The binder covered a patch of strands, loops and short stretches of helix on a DUF7683 domain-containing protein from Streptomyces, where charged side chains lay among aromatic and aliphatic ones. The binder was an antibody Fv. Its residues are marked HC for heavy chain or LC for light chain, unmarked residues belong to the target, and numbering runs sequentially along each chain.

Target sequence, possibly a single domain of the protein: MKYVVVSYDKVSEAVEEETDVSSVGAERLAELIGVPVERLVDAYPLEERHRAALSAWAGLTFAADVYDYFLEVEAD

Starting design: VH: EVQLVQSGAEVKKPGESLKISCKGSGYTFTDDAIGWVRQMPGKGLEWMGMIYPSELSTYYSEKFKVQVTISADKSISTAYLQWSSLKASDTAMYYCARINFYDYPPTAYWGQGTLVTVSS VL: DIVMTQTPLSLSVTPGQPASISCRSSQSLERPKGGYNLHWYLQKPGQSPQLLIYELSNRFSGVPDRFSGSGSGTDFTLKISRVEAEDVGVYYCMQIDRFHATFGQGTKVEIK

Backbone model:
Amino acid sequence: MKYVVVSYDKVSEAVEEETDVSSVGAERLAELIGVPVERLVDAYPLEERHRAALSAWAGLTFAADVYDYFLEVEAD
Amino acid sequence: EVQLVQSGAEVKKPGESLKISCKGSGYTFTDDAIGWVRQMPGKGLEWMGMIYPSELSTYYSEKFKVQVTISADKSISTAYLQWSSLKASDTAMYYCARINFYDYPPTAYWGQGTLVTVSS
Amino acid sequence: DIVMTQTPLSLSVTPGQPASISCRSSQSLERPKGGYNLHWYLQKPGQSPQLLIYELSNRFSGVPDRFSGSGSGTDFTLKISRVEAEDVGVYYCMQIDRFHATFGQGTKVEIK
């Protein structure tokens, strides 16, 4: 299982970018989202508090005025 | 404890504007999305769109994208559905629903509905 | 958009008998880690819709155990093991994604 941050253009809703954040660890990502790790199975909207943590942990840069961001689970 | 309270029924004429409301209480309004659902008389439920109130991001069903405006006022925990020019075909029951992507079970909380009647 | 198709659209059931409602999606609703983004609602006459089953098979709080959900891929079923008078109404399947949701057309359940 691979965890990715996916950006979606706010106007077109098309995927712009995917960034692998699996190195953060499933348990930390689940705690950030507020679900048990065994429930971290869907696409989760990333709000300012989530994006701030991911910037700190994984160095991601967010342009939230242009894109919507989700934490998603992908099969390897 | 969670409640969504919608504004009262409306009787309007074609061409008039309208803004109906959905006030959330018993939870942190900005943590969850608010969806809007139309039910025409004797018909099924139709998804219209939703808003994430934290950052006011809005997403519309293609059918409704140019027909309505969805908005919110975070300071009073209220979402809105709005028409600039009503048509007789807008006669329907309109529901708001809380959408929670973070907790289980997903949201099941609905407003009581707002009946909009548009007739000449 | 994902299309949700329900059958039958109307169902007349003798009290105490089982009922079965089918829902089909135009594309798979299965998540990468497993599980399904499919939900069932009941709208009783004159009321707002209420959640019955979430994520394929989980009963919402207060929903009697005579209600069960199942399925896989694109084919889903809601079953009522013994229909009671209070089960009358319109049943909807629904999926919701990041930006959009869709409902099935609804299945009206009546007592005969």

All structures, and all verdicts on whether a mutation strengthened, weakened or preserved binding, were computed rather than measured. Each trial was built on the running best, at first the starting design.

Trial 1 made LC R98T in CDR-L3. The arginine lay against Y8, A43 and F70, hydrogen-bonded to Y8 and formed a salt bridge with E72. Swapped into the running best, threonine was predicted to impair binding severely, and it was dropped. The variant could not be placed reliably on the target, but threonine was probably too short to span those residues, and it had no charge to offer E72.

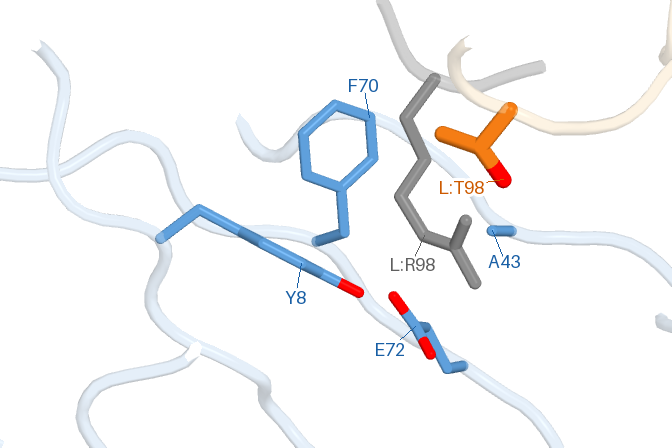
LC R98T near Y8, A43, F70 and E72, with the old side chain gray, the new one orange and target residues blue. Throughout, dashed lines are the polar contacts of just the one model drawn; the text follows the consensus of the predictions, so the two can differ.

Trial 2, LC R98V, replaced the same arginine beside Y8, A43, F70 and E72. This variant was predicted to bind far less tightly than the running best and was discarded. Its placement was also uncertain. A short, branched side chain, whether polar or hydrophobic, apparently could not replace arginine's reach and charge.

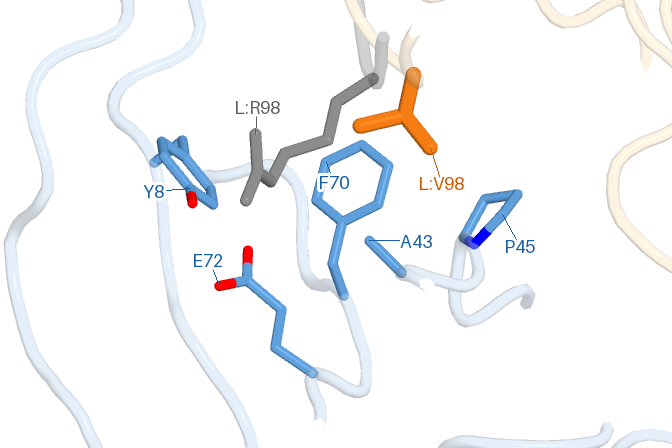
LC R98V with target residues Y8, A43, P45, F70 and E72.

Trial 3 made HC Y52R in CDR-H2, where the tyrosine rested on P45. If tested, this variant would be expected to come out far ahead, and it became the running best. Arginine kept the P45 contact and added salt bridges to E47 and D68. Elsewhere, LC F99 gained contact with D68, while HC D31 lost its salt bridge to R49 and HC S57 its hydrogen bond to K10. A positive charge between acidic residues likely outweighed those losses.

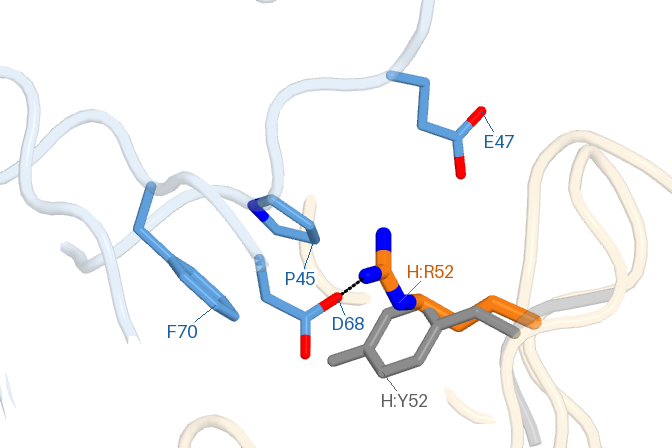
HC Y52R with target residues P45, E47, D68 and F70.

Trial 4 combined LC K33P + LC F99I. The CDR-L1 lysine touched M1, V41 and V73 and hydrogen-bonded to Y3, while the CDR-L3 phenylalanine sat against Y8, E13, D68 and F70. The pair amounted to a large predicted loss for binding and was not kept. Proline retained only M1 and V41, and isoleucine only E13. Among other shifts, HC D103 lost a salt bridge to R39. Thinner packing was a plausible cause, though the blame could not be divided between the mutations.

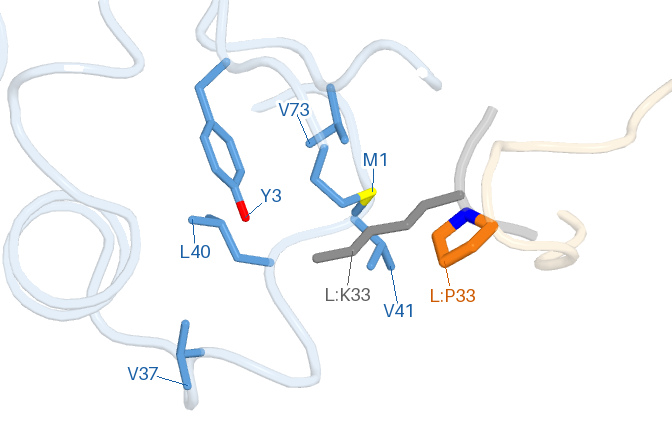
LC K33P with target residues M1, Y3, V37, L40, V41 and V73.

Trial 5 made HC D31T in CDR-H1, where the aspartate now only grazed R49. The swap left predicted binding essentially unchanged, so the running best stood. Threonine made no lasting target contact, and there had probably been little to lose.

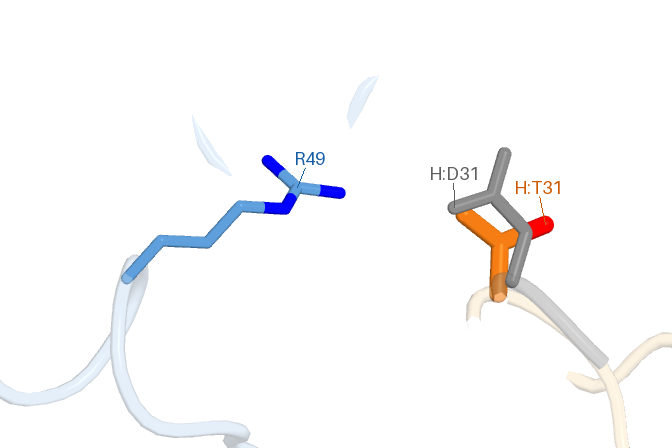
HC D31T with target residue R49.

Trial 6 combined HC Y59E + LC R31L. The CDR-H2 tyrosine leaned on D68 and hydrogen-bonded to it. The CDR-L1 arginine lay along V41 and D42, forming a salt bridge with the latter. The variant was computed to bind much less tightly than the running best and was set aside. No dependable bound structure emerged. Both mutations plausibly hurt, since one brought a negative charge toward D68 and the other removed a positive partner from D42.

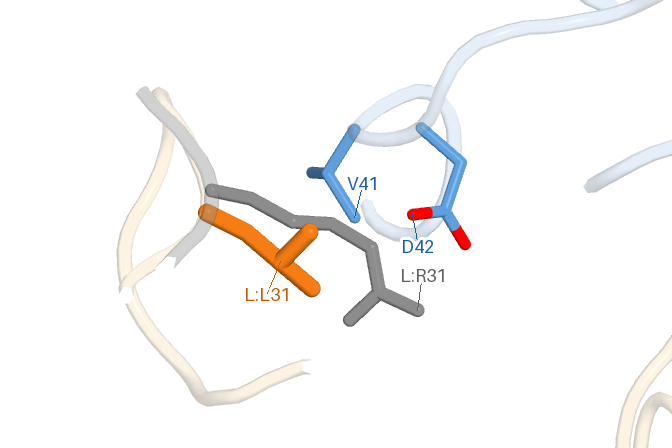
LC R31L with target residues V41 and D42.

Trial 7, HC R52F, replaced the arginine that touched P45 and paired with E47 and D68. In a test, it would be expected to finish behind the running best, so arginine stayed. Phenylalanine lay against P45 and F70 but could form no salt bridges. Neighbouring contacts shifted both ways, including the return of the links from HC D31 to R49 and HC S57 to K10. As with the original tyrosine, a ring seemed to be worth less here than a positive charge.

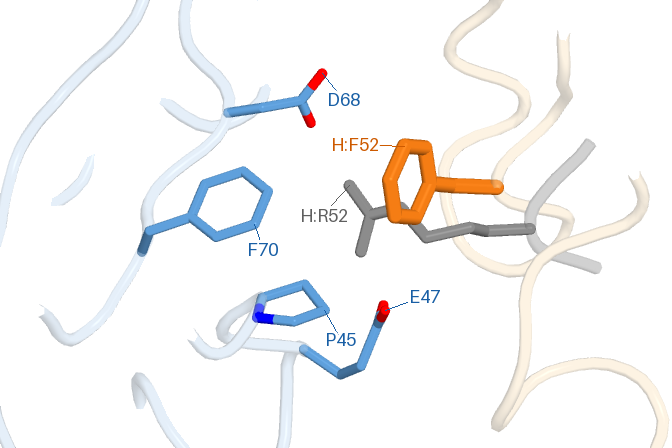
HC R52F with target residues P45, E47, D68 and F70.

Trial 8 combined HC Y59F + LC F99K. The tyrosine hydrogen-bonded to D68, and the phenylalanine contacted Y8, E13, D68 and F70. The prediction was a heavy loss for binding, and neither mutation was retained. The new contacts could not be modelled with confidence. Removing the hydroxyl that served D68, putting a charge against target aromatic rings, or both could have been responsible.

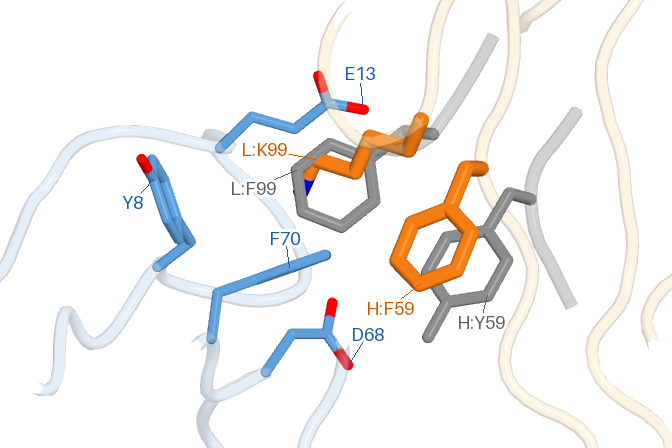
HC Y59F + LC F99K with target residues Y8, E13, D68 and F70.

Trial 9 combined HC P53V + HC P106Q, in CDR-H2 and CDR-H3 respectively. Neither proline touched the target consistently. Together the mutations were predicted to boost binding, and this variant became the running best. The new side chains made no steady contact either, and the only addition was LC E55 approaching the like-charged D42, so the contacts did not explain the gain. Replacing rigid prolines may have let the loops settle better, but neither mutation was tried alone.

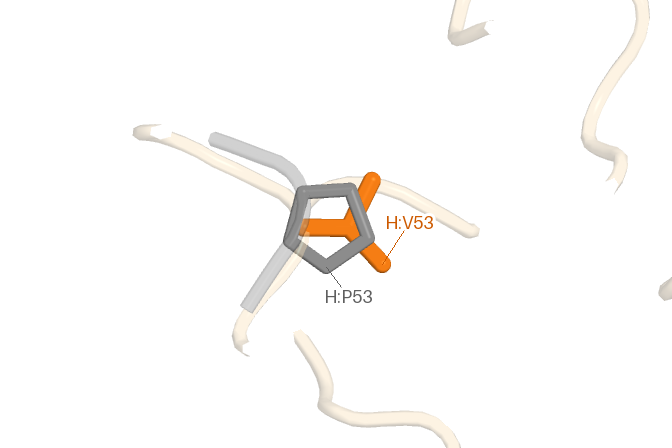
HC P53V, with no target residue near enough to be drawn.

Trial 10 made LC Y36H, at a CDR-L1 position without stable target contact. The variant was predicted to bind about as tightly as the running best and was not adopted. Histidine likewise did not engage the target. LC K33 lost its hydrogen bond to Y3 and LC E55 no longer sat close to D42, changes that may have been minor or offsetting.

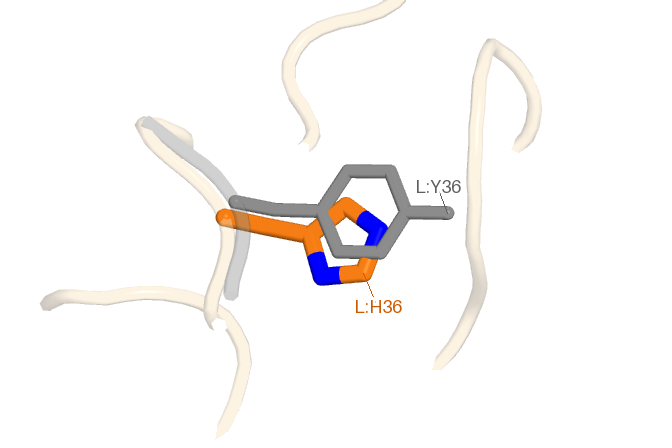
LC Y36H, with no target residue near enough to be drawn.

Trial 11, LC F99P, replaced the ring lying against Y8, E13, D68 and F70. If tested, it would be expected to trail the running best by a wide margin, so phenylalanine stayed. Proline merely brushed F70, and neighbouring LC R98 lost its packing against Y8. This single mutation showed that the position mattered in itself, probably because the ring covered the target's aromatic patch, although proline may also have distorted the loop.

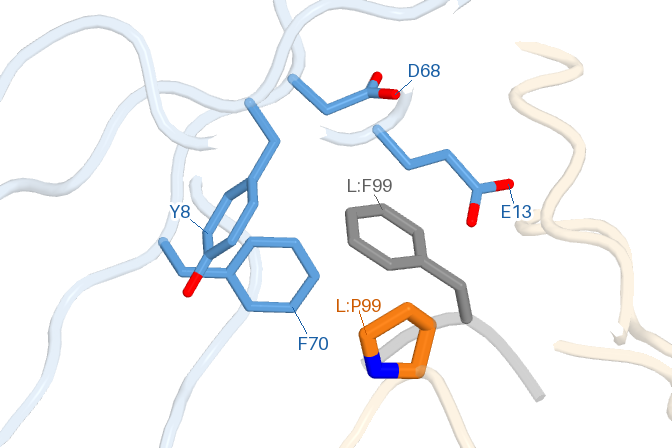
LC F99P with target residues Y8, E13, D68 and F70.

Trial 12 combined HC R52S + HC Y59N. At this stage the arginine touched P45 and formed a salt bridge with D68, which the tyrosine also held. The pair was a major loss for computed binding and was rejected. Serine had no persistent contact, and asparagine hydrogen-bonded to E13 instead. The shorter side chains had both let go of D68, a likely cause, though some light-chain contacts also disappeared.

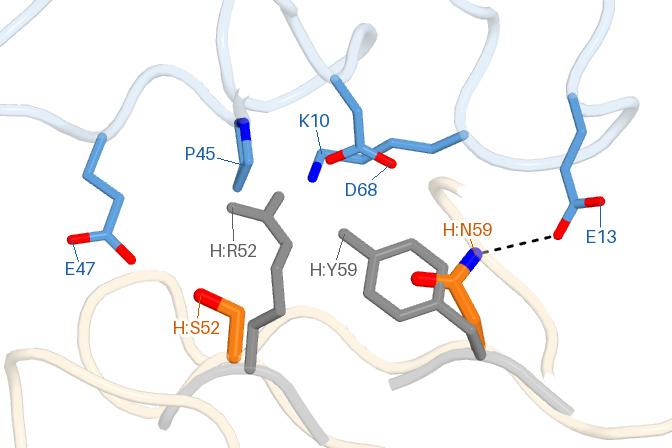
HC R52S + HC Y59N with target residues K10, E13, P45, E47 and D68.

Trial 13 made HC Y59E alone, replacing the tyrosine that rested on and hydrogen-bonded to D68. Placed in the running best, glutamate sharply weakened predicted binding and was not carried forward. It sat close to the negative charges of E13 and D68, while R39 exchanged its salt bridge with HC D103 for one with LC E55. Repulsion probably compounded the loss of the tyrosine's contacts, suggesting that this mutation could have sufficed to spoil trial 6.

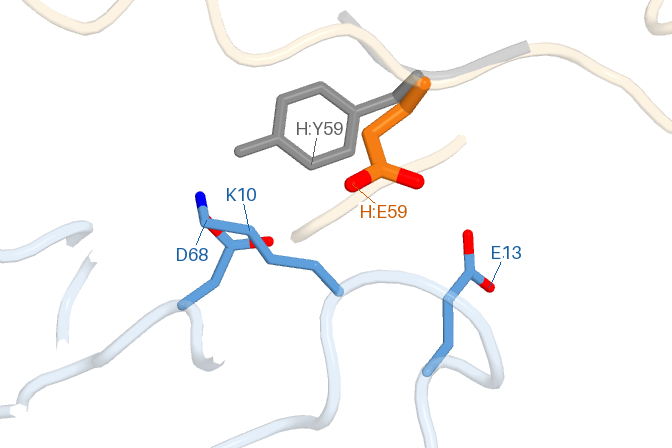
HC Y59E with target residues K10, E13 and D68.

Trial 14 made HC S54K in CDR-H2, where serine hydrogen-bonded to E47. The variant's modelled binding was about as tight as that of the running best, which stayed in place. Lysine lay against E47 and formed a salt bridge with it. Trading one polar contact for another may have gained little once the cost of ordering and desolvating a lysine was paid.

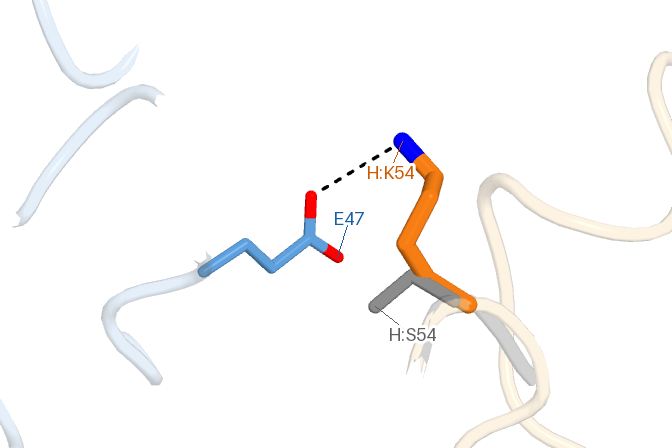
HC S54K with target residue E47.

Trial 15, HC D31E, lengthened an aspartate that only skimmed E47 and R49. It would be expected to test level with the running best, and it was not taken up. Glutamate made the same faint contacts, which, like the threonine result, suggested a peripheral position.

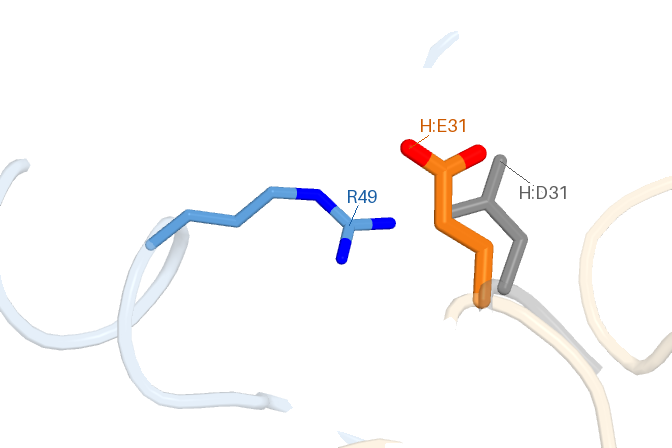
HC D31E with target residue R49.

The overall best was the design from trial 9, carrying HC Y52R + HC P53V + HC P106Q, and it was predicted to bind far better than the starting design.

Final design: VH: EVQLVQSGAEVKKPGESLKISCKGSGYTFTDDAIGWVRQMPGKGLEWMGMIRVSELSTYYSEKFKVQVTISADKSISTAYLQWSSLKASDTAMYYCARINFYDYPQTAYWGQGTLVTVSS VL: DIVMTQTPLSLSVTPGQPASISCRSSQSLERPKGGYNLHWYLQKPGQSPQLLIYELSNRFSGVPDRFSGSGSGTDFTLKISRVEAEDVGVYYCMQIDRFHATFGQGTKVEIK

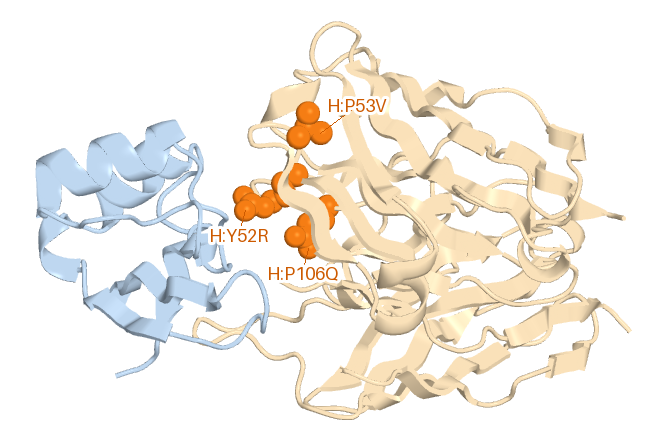
The whole final complex, with the target pale blue, the binder pale orange and the side chains of HC Y52R + HC P53V + HC P106Q as orange spheres.

Overall, the predictions favored a binder that met this target's acidic residues with positive charges or hydrogen-bond donors and covered Y8 and F70 with large side chains. The best-supported choices were arginine at HC 52 for P45 and D68, tyrosine at HC 59 for D68, arginine at LC 98 for Y8, F70 and E72, and phenylalanine at LC 99 for the same aromatic patch. HC V53 and HC Q106 were favored as a pair. LC R31 and LC K33 held the region around V41 but were changed only alongside other mutations, and the CDR-H3 aromatics on D42, Y44, P45 and H50 were never varied. The substitutions tried at HC 31, HC 54 and LC 36 made little difference. The predictions argued against shortening LC R98, removing the ring of LC F99, giving up the charge at HC 52, or placing an acid at HC 59 beside E13 and D68.